# Designing a minibinder against a Bacteroidota four helix bundle protein

Target, the four helix bundle protein: MSQALKDRTKKFAIDVWYLCSKIPQTREFNNYVNQLLRCSSSVAANYRAAMRAKSNADFIYKLKIVEEEADESQFFLEILEKISSKQDLRLEIERLIKESDELIAIVVASLKTARSKIKD

Starting binder: MVVSPRERRALRRFRRAYRRLRDSILNSGSPDPDDVIDFMDAAAELFDAADDDNRRLYRRFLRNFA

Structure prediction before any mutation:
């Protein structure tokens, strides 16, 4: 079994951590950074948990959480993109927004397929 | 426009993985988690293999899938 997405979700969480380590720890940034760290690590943790799910229903439920946390990660990354004045971080924030969008797209497509009613 | 050999191989894997997932649902009435995981891994490989323009198209396609 391939582990490509398992590795990508873990790398996403790590890359977000490195990004956040470069953001000033000030009042106006702290809540967004803390929330981003929570939801991006949750993407990786819940994908890993989905691979160990005890039932098909549990598997699908865990993937829904992955989708939600990836979407929330993208939201906070988009906020940081707009409010950060640090030009040296802009390209990395944009890259992580694109990475989150790909993760969301993959999970959305899989959930739609897994829950679809298929005709003959 | 020329699609690289790597992207072409990734597209074939992606189509096969999708078919396999759809077949498992048709045959058993529920998705096999291994087939869902393989579908997602194939999609991830497709993104890795594609150029920036095609990555954008695949993102839109997958976001609006089904």
């Amino acid at each position: 079994m391939s582990q490509a997405l398992k590795d990508r979700t873990k790398k996403f969480a790590i890359d977000v951590w490195y990004l956040c380590s470069k953001i000033p720890q000030t009042r106006e940034f702290n809540n967004y950074v803390n929330q981003l760290l929570r939801c991006s690590s949750s993407v990786a943790a819940n994908y890993r948990a989905a691979m160990r799910a005890k039932s098909n229903a549990d598997f699908i439920y865990k993937l829904k959480i992955v989708e939600e946390e990836a979407d929330e990660s993208q939201f906070f990354l988009e906020i940081l993109e707009k409010i950060s004045s640090k030009q040296d971080l802009r390209l990395e924030i944009e890259r992580l927004i694109k990475e989150s969008d790909e993760l969301i797209a993959i999970v959305v497509a899989s959930l739609k397929t897994a829950r679809s009613k298929i005709k003959d | 426009m020329v699609v690289s050999p790597r992207e072409r191989r990734a597209l074939r894997r992606f189509r096969r993985a999708y078919r396999r997932l759809r077949d498992s649902i048709l045959n058993s009435g529920s998705p096999d988690p291994d087939d869902v995981i393989d579908f997602m891994d194939a999609a991830a490989e497709l993104f890795d293999a594609a150029d920036d323009d095609n990555r954008r198209l695949y993102r839109r396609f997958l976001r609006n899938f089904a």

All structures and binding outcomes described here are computed predictions, and none has been measured.

## Trial 1: R22K+D41A

Q: True or false: with R22K+D41A, the binder no longer binds the target as well as the incumbent, the best design so far.

A: True, it is predicted to bind less well, so the starting design remains the incumbent. Binder Asp41 hydrogen-bonds to the backbone of target Leu5 and rests against Ser2 and Ala4. Alanine cannot make that bond, a loss that may outweigh the new one from binder Lys22 to target Ser116.

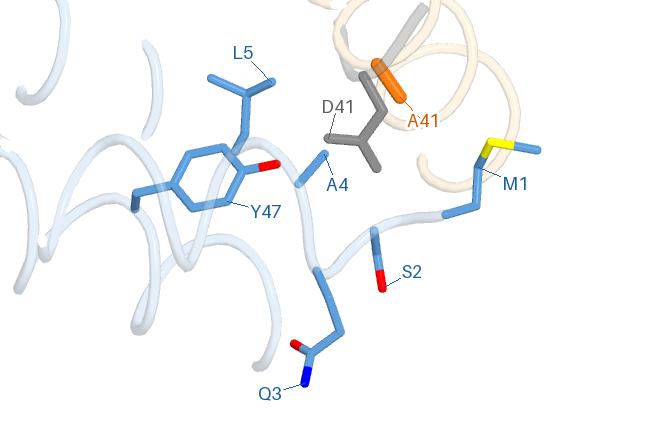
D41A near target Ser2, Ala4 and Leu5, with the old side chain gray, the new one orange and target residues blue. Each close-up shows one of several predicted models, with close polar atoms joined by dashes; some don't hold up in repeat predictions, and the text doesn't count them.

## Trial 2: R13E+F47A

Q: Would R13E+F47A make the binder better?

A: Probably not; it looks far worse, with no reliable pose predicted. Binder Arg13 only grazes the target, whereas Phe47 lies against target Glu102 and Ile106. Removing that ring plausibly leaves a gap, though the charge reversal at position 13 may also hurt.

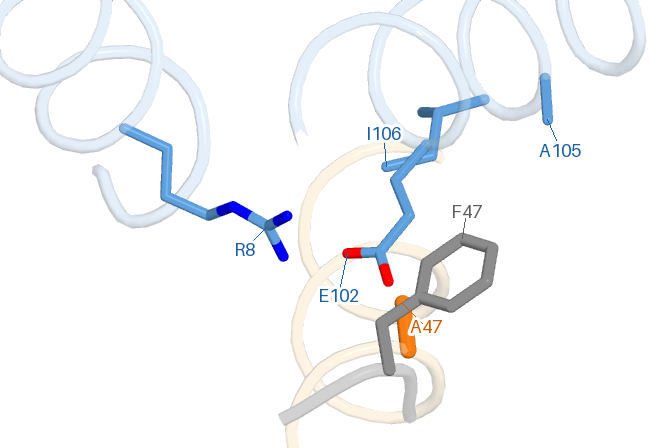
F47A laid onto the incumbent's pose, near target Glu102 and Ile106.

## Trial 3: R22I+I37R+A43E+L62M

Q: How does the R22I+I37R+A43E+L62M variant bind compared with the incumbent?

A: It is predicted to bind far more weakly, and cannot be placed with confidence. Binder Ile37 normally meets target Met51 and Phe59, while binder Ala43 and Leu62 meet target Ile106. Putting charges at positions 37 and 43, against nonpolar surfaces, is a likely cost.

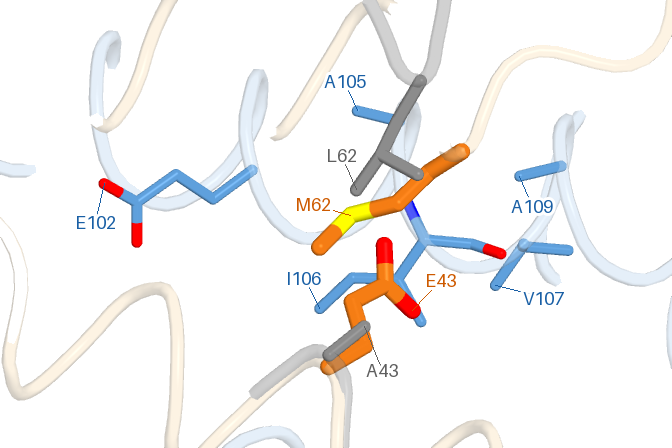
L62M and A43E laid onto the incumbent's pose, near target Ala105, Ile106 and Ala109.

## Trial 4: A44Y+L62I

Q: Could A44Y+L62I give the binder a tighter hold?

A: No, the modelled hold is much looser. Binder Tyr44 presses on target Ala4 and Arg8, and the salt bridge from binder Asp48 to that arginine disappears, suggesting crowding. Binder Ile62, branched nearer its backbone than leucine, keeps target Ala105 but loses Ile106 and Ala109.

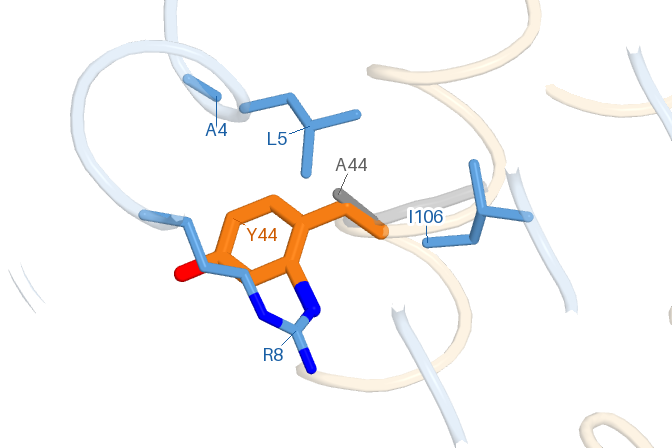
A44Y near target Ala4, Leu5 and Arg8.

## Trial 5: N27Y+P31L+P33I+A66P

Q: Is the N27Y+P31L+P33I+A66P variant a stronger binder?

A: Yes, it is predicted to be stronger, and it becomes the incumbent with all four mutations. In the loop after the binder's first helix, Leu31 keeps proline's backbone hydrogen bond to target Asn56 and its contact with Ala114, and adds packing against Asn56 and Ile60. Binder Ile33 stays on target Phe59, while Tyr27 and Pro66 contribute little or no contact. Leucine's longer nonpolar reach is a plausible explanation, though it is not tested alone.

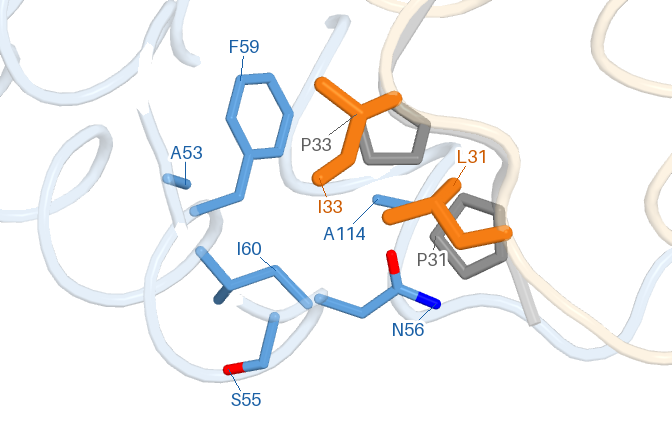
P31L and P33I near target Asn56, Phe59, Ile60 and Ala114.

## Trial 6: L31T+D41L

Q: Would L31T+D41L be considered an affinity-maturing change?

A: No, it sharply erodes predicted affinity. Binder Thr31 retains the backbone bond but gives up the packing on target Asn56, Ile60 and Ala114. Binder Leu41 touches target Leu5 but cannot replace aspartate's hydrogen bonds to the Ala4 and Leu5 backbone. Each site seems to receive the chemistry that suits the other.

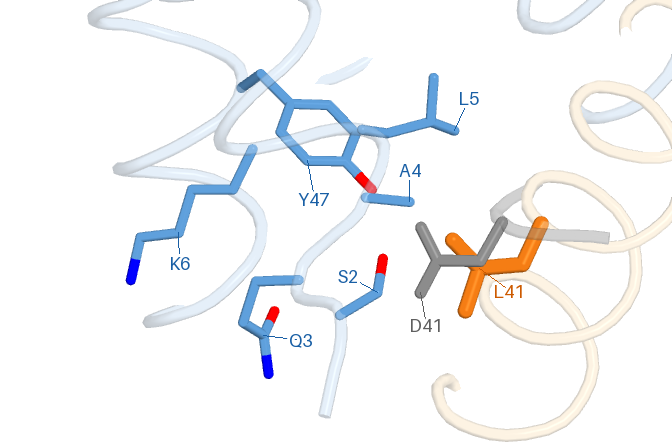
D41L near target Ser2, Gln3, Ala4 and Leu5.

## Trial 7: R22M+L26V+A43Y+F47H

Q: True or false: with R22M+L26V+A43Y+F47H, the binder no longer binds as well as the incumbent.

A: True, it is predicted to bind far less well. Binder positions 22 and 26 have little contact before or after. The more polar His47 loses target Ile106, and bulky Tyr43 now sits against that residue. Binder Phe39 also comes off target Ala109 and Ser110, hinting that the tyrosine pushes the surfaces apart.

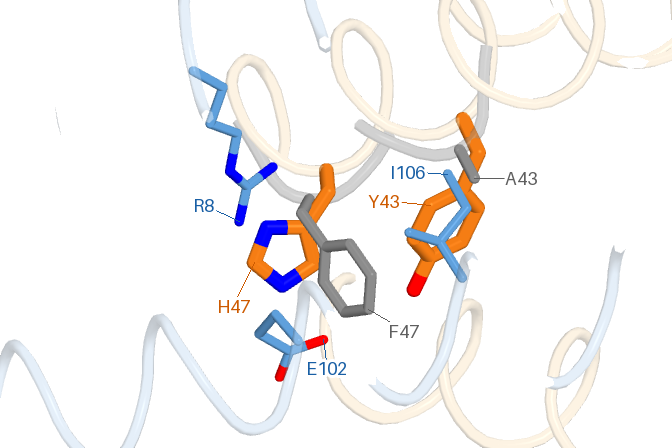
F47H and A43Y near target Glu102 and Ile106.

## Trial 8: F39Y+A43I+E45M+L62D

Q: Would F39Y+A43I+E45M+L62D make the binder better?

A: Probably not; the prediction is far worse. Binder Asp62 abandons the patch of target Ala105, Ile106 and Ala109 that leucine covers, as might be expected of a charge facing hydrocarbon. Binder Met45 loses glutamate's hydrogen bond to target Ser2. Binder Ile43 still meets target Ile106 and Tyr39 gains a bond to target Thr113, but these do not rescue the variant.

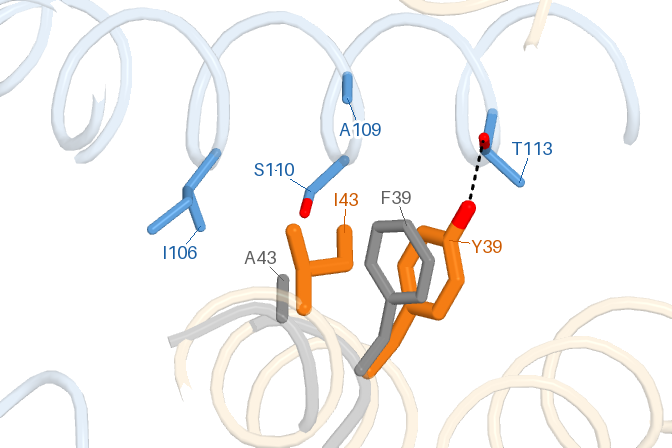
F39Y and A43I near target Ile106, Ala109, Ser110 and Thr113.

## Trial 9: M40Q+F47L

Q: How does the M40Q+F47L variant bind compared with the incumbent?

A: It is predicted to bind about as well, so the incumbent stays. Binder Met40 nestles among target Leu5, Tyr47, Leu63, Ile106 and Ser110. Glutamine, similarly long and unbranched, loses Leu63 but hydrogen-bonds to Tyr47 and Ser110, which may offset the cost of burying an amide. Binder Leu47 preserves the contacts with target Glu102 and Ile106, so a ring seems unnecessary there.

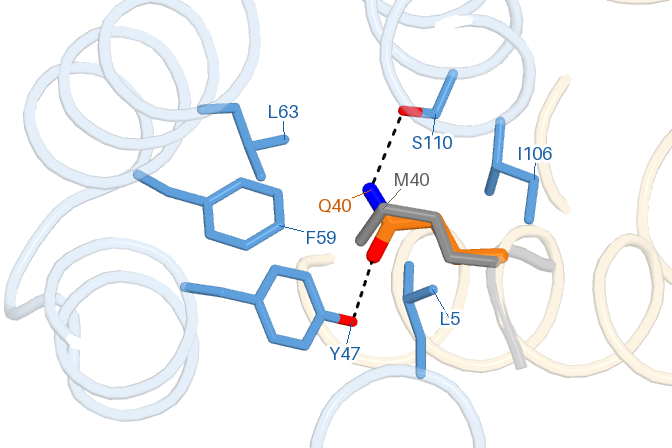
M40Q among target Leu5, Tyr47, Leu63, Ile106 and Ser110.

## Trial 10: R13Q+I25L+N64Y+F65L

Q: Could R13Q+I25L+N64Y+F65L give the binder a tighter hold?

A: No, the predicted hold stays similar, and the mutations are dropped. Binder positions 13 and 64 scarcely reach the target. Binder Leu25 keeps target Thr113 but loses Ile118, and binder Leu65 loses target Ala109 while keeping the backbone bond to Lys112. These outlying packing contacts appear to be expendable.

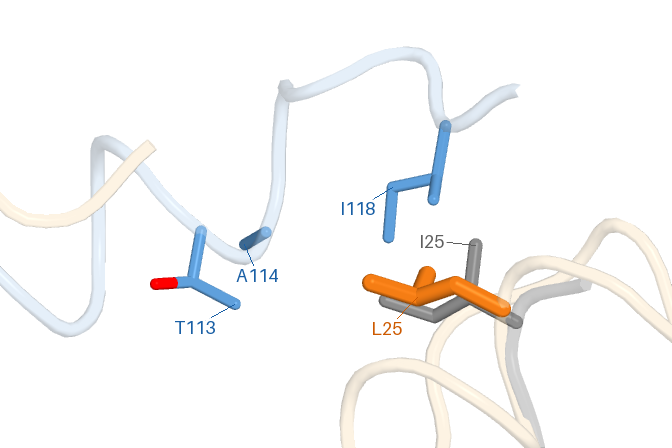
I25L near target Thr113, Ala114 and Ile118.

## Trial 11: V36Y+A44R+R55K+R63K

Q: Is the V36Y+A44R+R55K+R63K variant a stronger binder?

A: No, it is predicted to be much weaker, with no dependable pose. The lysines preserve the charges that pair binder Arg55 and Arg63 with target Glu102 and Asp101. The other mutations look more disruptive: binder Tyr36 adds bulk against target Phe59, and binder Arg44 puts a large positive group beside target Arg8.

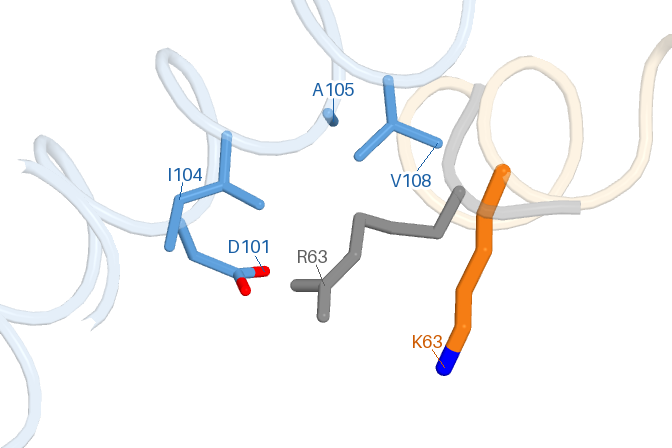
R63K laid onto the incumbent's pose, near target Asp101, Ile104 and Ala105.

## Trial 12: R55L+R59G

Q: Would R55L+R59G count as an affinity-maturing change?

A: No, computed affinity falls steeply. Both salt bridges go, from binder Arg55 to target Glu102 and from binder Arg59 to target Asp101. Binder Leu55 still packs on target Lys98 and Glu102, but Gly59 leaves this acidic patch largely uncovered. Glycine may also destabilize the binder's third helix.

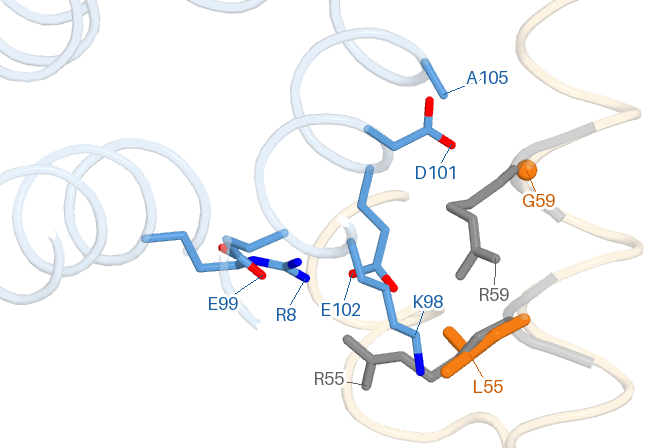
R55L and R59G near target Lys98, Asp101 and Glu102.

## Trial 13: Y18F+L31M+I33V+F39Y

Q: True or false: with Y18F+L31M+I33V+F39Y, the binder no longer binds as well as the incumbent.

A: True, it is predicted to bind less well, though the contacts do not clearly say why. Binder Phe18 settles onto target Thr113, Val33 keeps target Phe59, and Met31 adds that same phenylalanine to leucine's contacts. The visible cost is at target Ala109, which binder Tyr39 and Phe65 both leave.

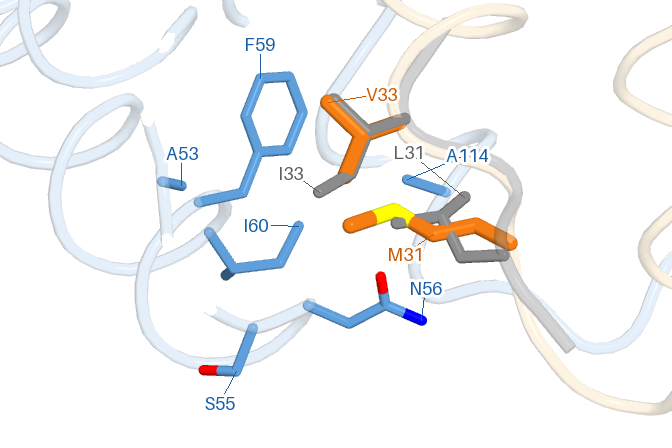
L31M and I33V near target Asn56, Phe59, Ile60 and Ala114.

## Trial 14: Y18L+L21I

Q: Would Y18L+L21I make the binder better?

A: Probably not; predicted binding looks unchanged, and the incumbent stays. In the binder's first helix, Tyr18 brushes target Thr113 and Leu21 packs against it. Leu18 loses touch and Ile21 only skims it, suggesting that this edge bears little load.

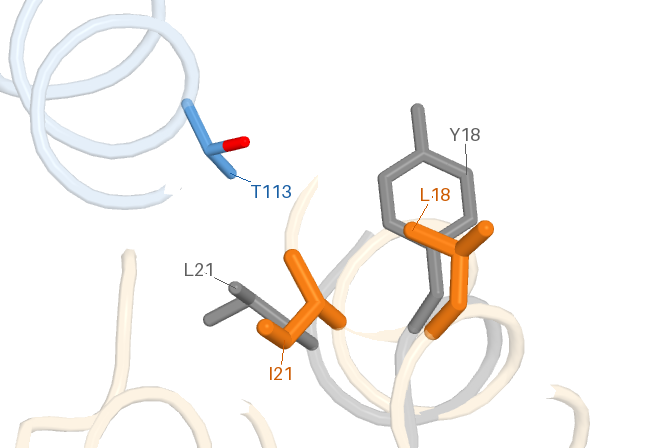
L21I and Y18L near target Thr113.

## Trial 15: R22S+A44F+F65E+P66E

Q: How does the R22S+A44F+F65E+P66E variant bind compared with the incumbent?

A: It binds far more weakly in the prediction. Binder Phe44 reaches target Leu5, Arg8, Leu103 and Ile106, but the backbone bond to Arg8 goes, as do the bonds from binder Asp41 to target Ala4 and binder Glu45 to target Ser2. The ring may act as a wedge. Binder Glu65 also gives up phenylalanine's packing and backbone bond, while Ser22 and Glu66 make no lasting contact.

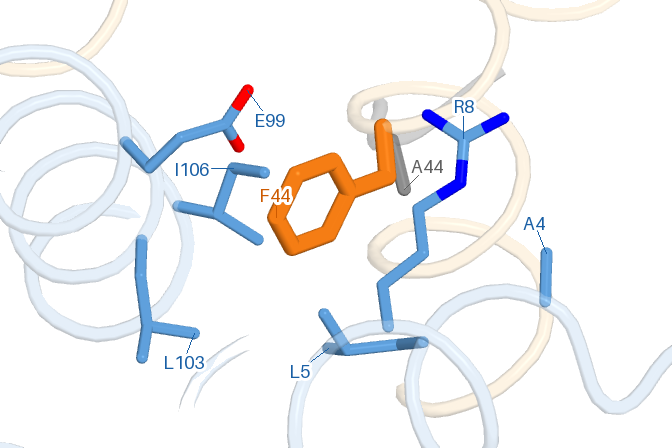
A44F near target Leu5, Arg8, Leu103 and Ile106.

## Trial 16: F39D+M40L

Q: Could F39D+M40L give the binder a tighter hold?

A: No, a much looser hold is predicted. Binder Asp39 loses the ring's packing on target Ala109 and Ser110. Binder Leu40, shorter than methionine and branched, no longer reaches target Tyr47 or Leu63. Either could be responsible, since both thin out the center of the interface.

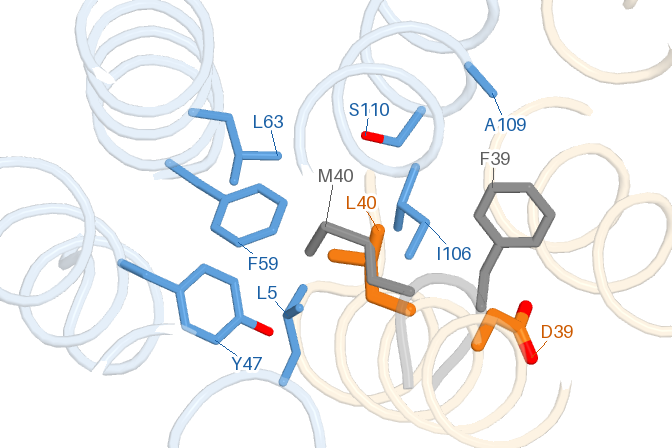
M40L and F39D near target Tyr47, Leu63, Ala109 and Ser110.

## Trial 17: M40K+D41F+A43V+P66T

Q: Is the M40K+D41F+A43V+P66T variant a stronger binder?

A: No, it is predicted to be far weaker, and its pose is uncertain. Binder Lys40 would bury a charge in the largely nonpolar pocket by target Leu5 and Leu63, and binder Phe41 cannot make aspartate's bonds to the target backbone. Binder Val43 adds bulk against target Ile106, while position 66 is peripheral.

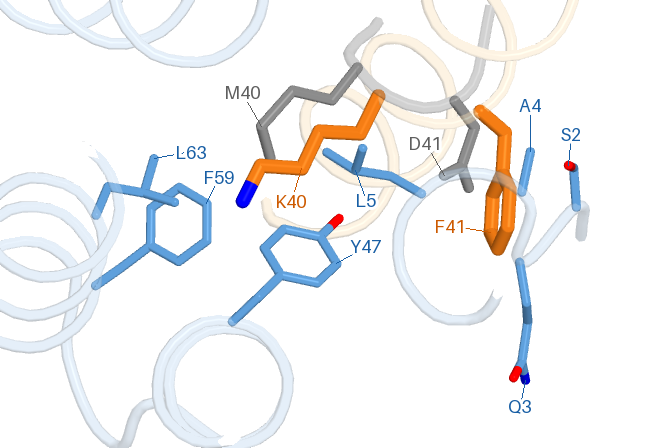
M40K and D41F laid onto the incumbent's pose, near target Ala4, Leu5, Tyr47 and Leu63.

## Trial 18: F47A+R59M

Q: Would F47A+R59M be considered an affinity-maturing change?

A: No, it erodes predicted affinity. Binder Ala47 is too short to reach target Ile106, and binder Met59 keeps target Glu102 but loses Asp101. Both variants with Ala47 fare poorly while the one with Leu47 holds level, which points to a need for nonpolar bulk there.

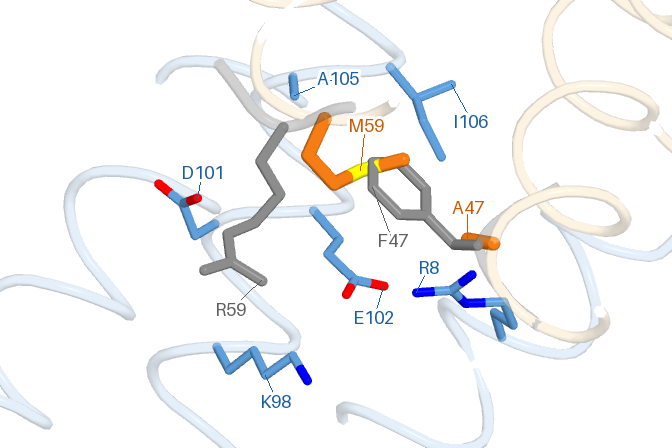
R59M and F47A near target Asp101, Glu102 and Ile106.

## Trial 19: L31F+R59Q

Q: True or false: with L31F+R59Q, the binder no longer binds as well as the incumbent.

A: False; it is predicted to bind better, and becomes the incumbent. Binder Phe31 retains leucine's contacts with target Asn56, Ile60 and Ala114 and adds Phe59. Met31 reaches these too in a variant that fares worse, so any benefit may come from the ring's rigid shape. Binder Gln59 rests on target Asp101 without a salt bridge, so that charge pair appears dispensable. Neither mutation can be credited alone.

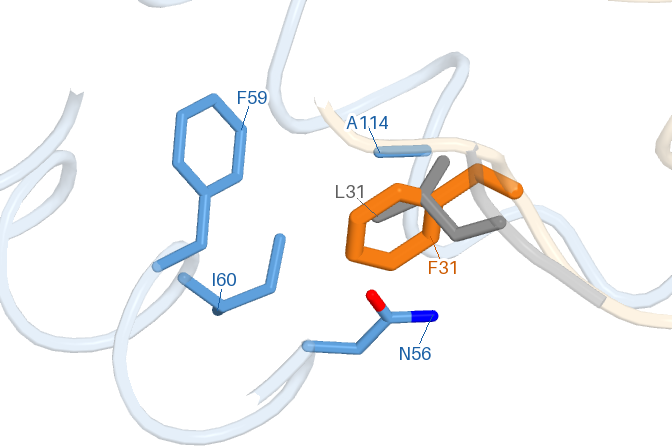
L31F among target Asn56, Phe59, Ile60 and Ala114.

## The final design

The best design carries N27Y+P31F+P33I+R59Q+A66P relative to the start. It is predicted to bind far better than the starting binder, with a confidently modelled interface.

Final binder: MVVSPRERRALRRFRRAYRRLRDSILYSGSFDIDDVIDFMDAAAELFDAADDDNRRLYQRFLRNFP

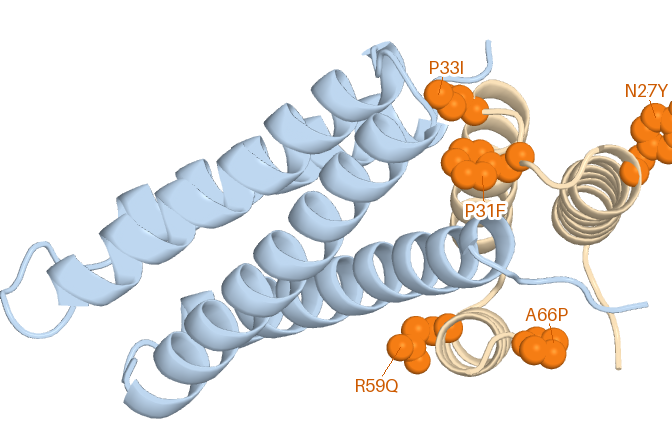
The whole final complex, with the target pale blue, the binder pale orange and the side chains that differ from the start as orange spheres.

## What this target wants from a binder

The predictions favor a nonpolar core built on the binder's second helix, though combined mutations make each preference an inference. Binder Ile33, Val36 and Ile37 cover target Phe59, and a large hydrophobic residue at loop position 31, phenylalanine in the best design, extends the cover to Ile60 and Ala114. Binder position 40 suits a long, uncharged side chain, methionine or glutamine, reaching target Tyr47. Along target Ala105 to Ser110, the favored binder residues are Phe39, Leu62 and either phenylalanine or leucine at 47.

At the rim, the models favor binder Asp41 bonding to the target's N-terminal backbone, and retain binder Asp48 and Arg55 opposite target Arg8 and Glu102. Binder position 59 can do without its charge, and the first helix tolerates modest substitutions.

The predictions argue against enlarging binder Ala43 or Ala44, placing charges at 37, 39, 40 or 62, shrinking 31 or 47, and putting glycine at 59.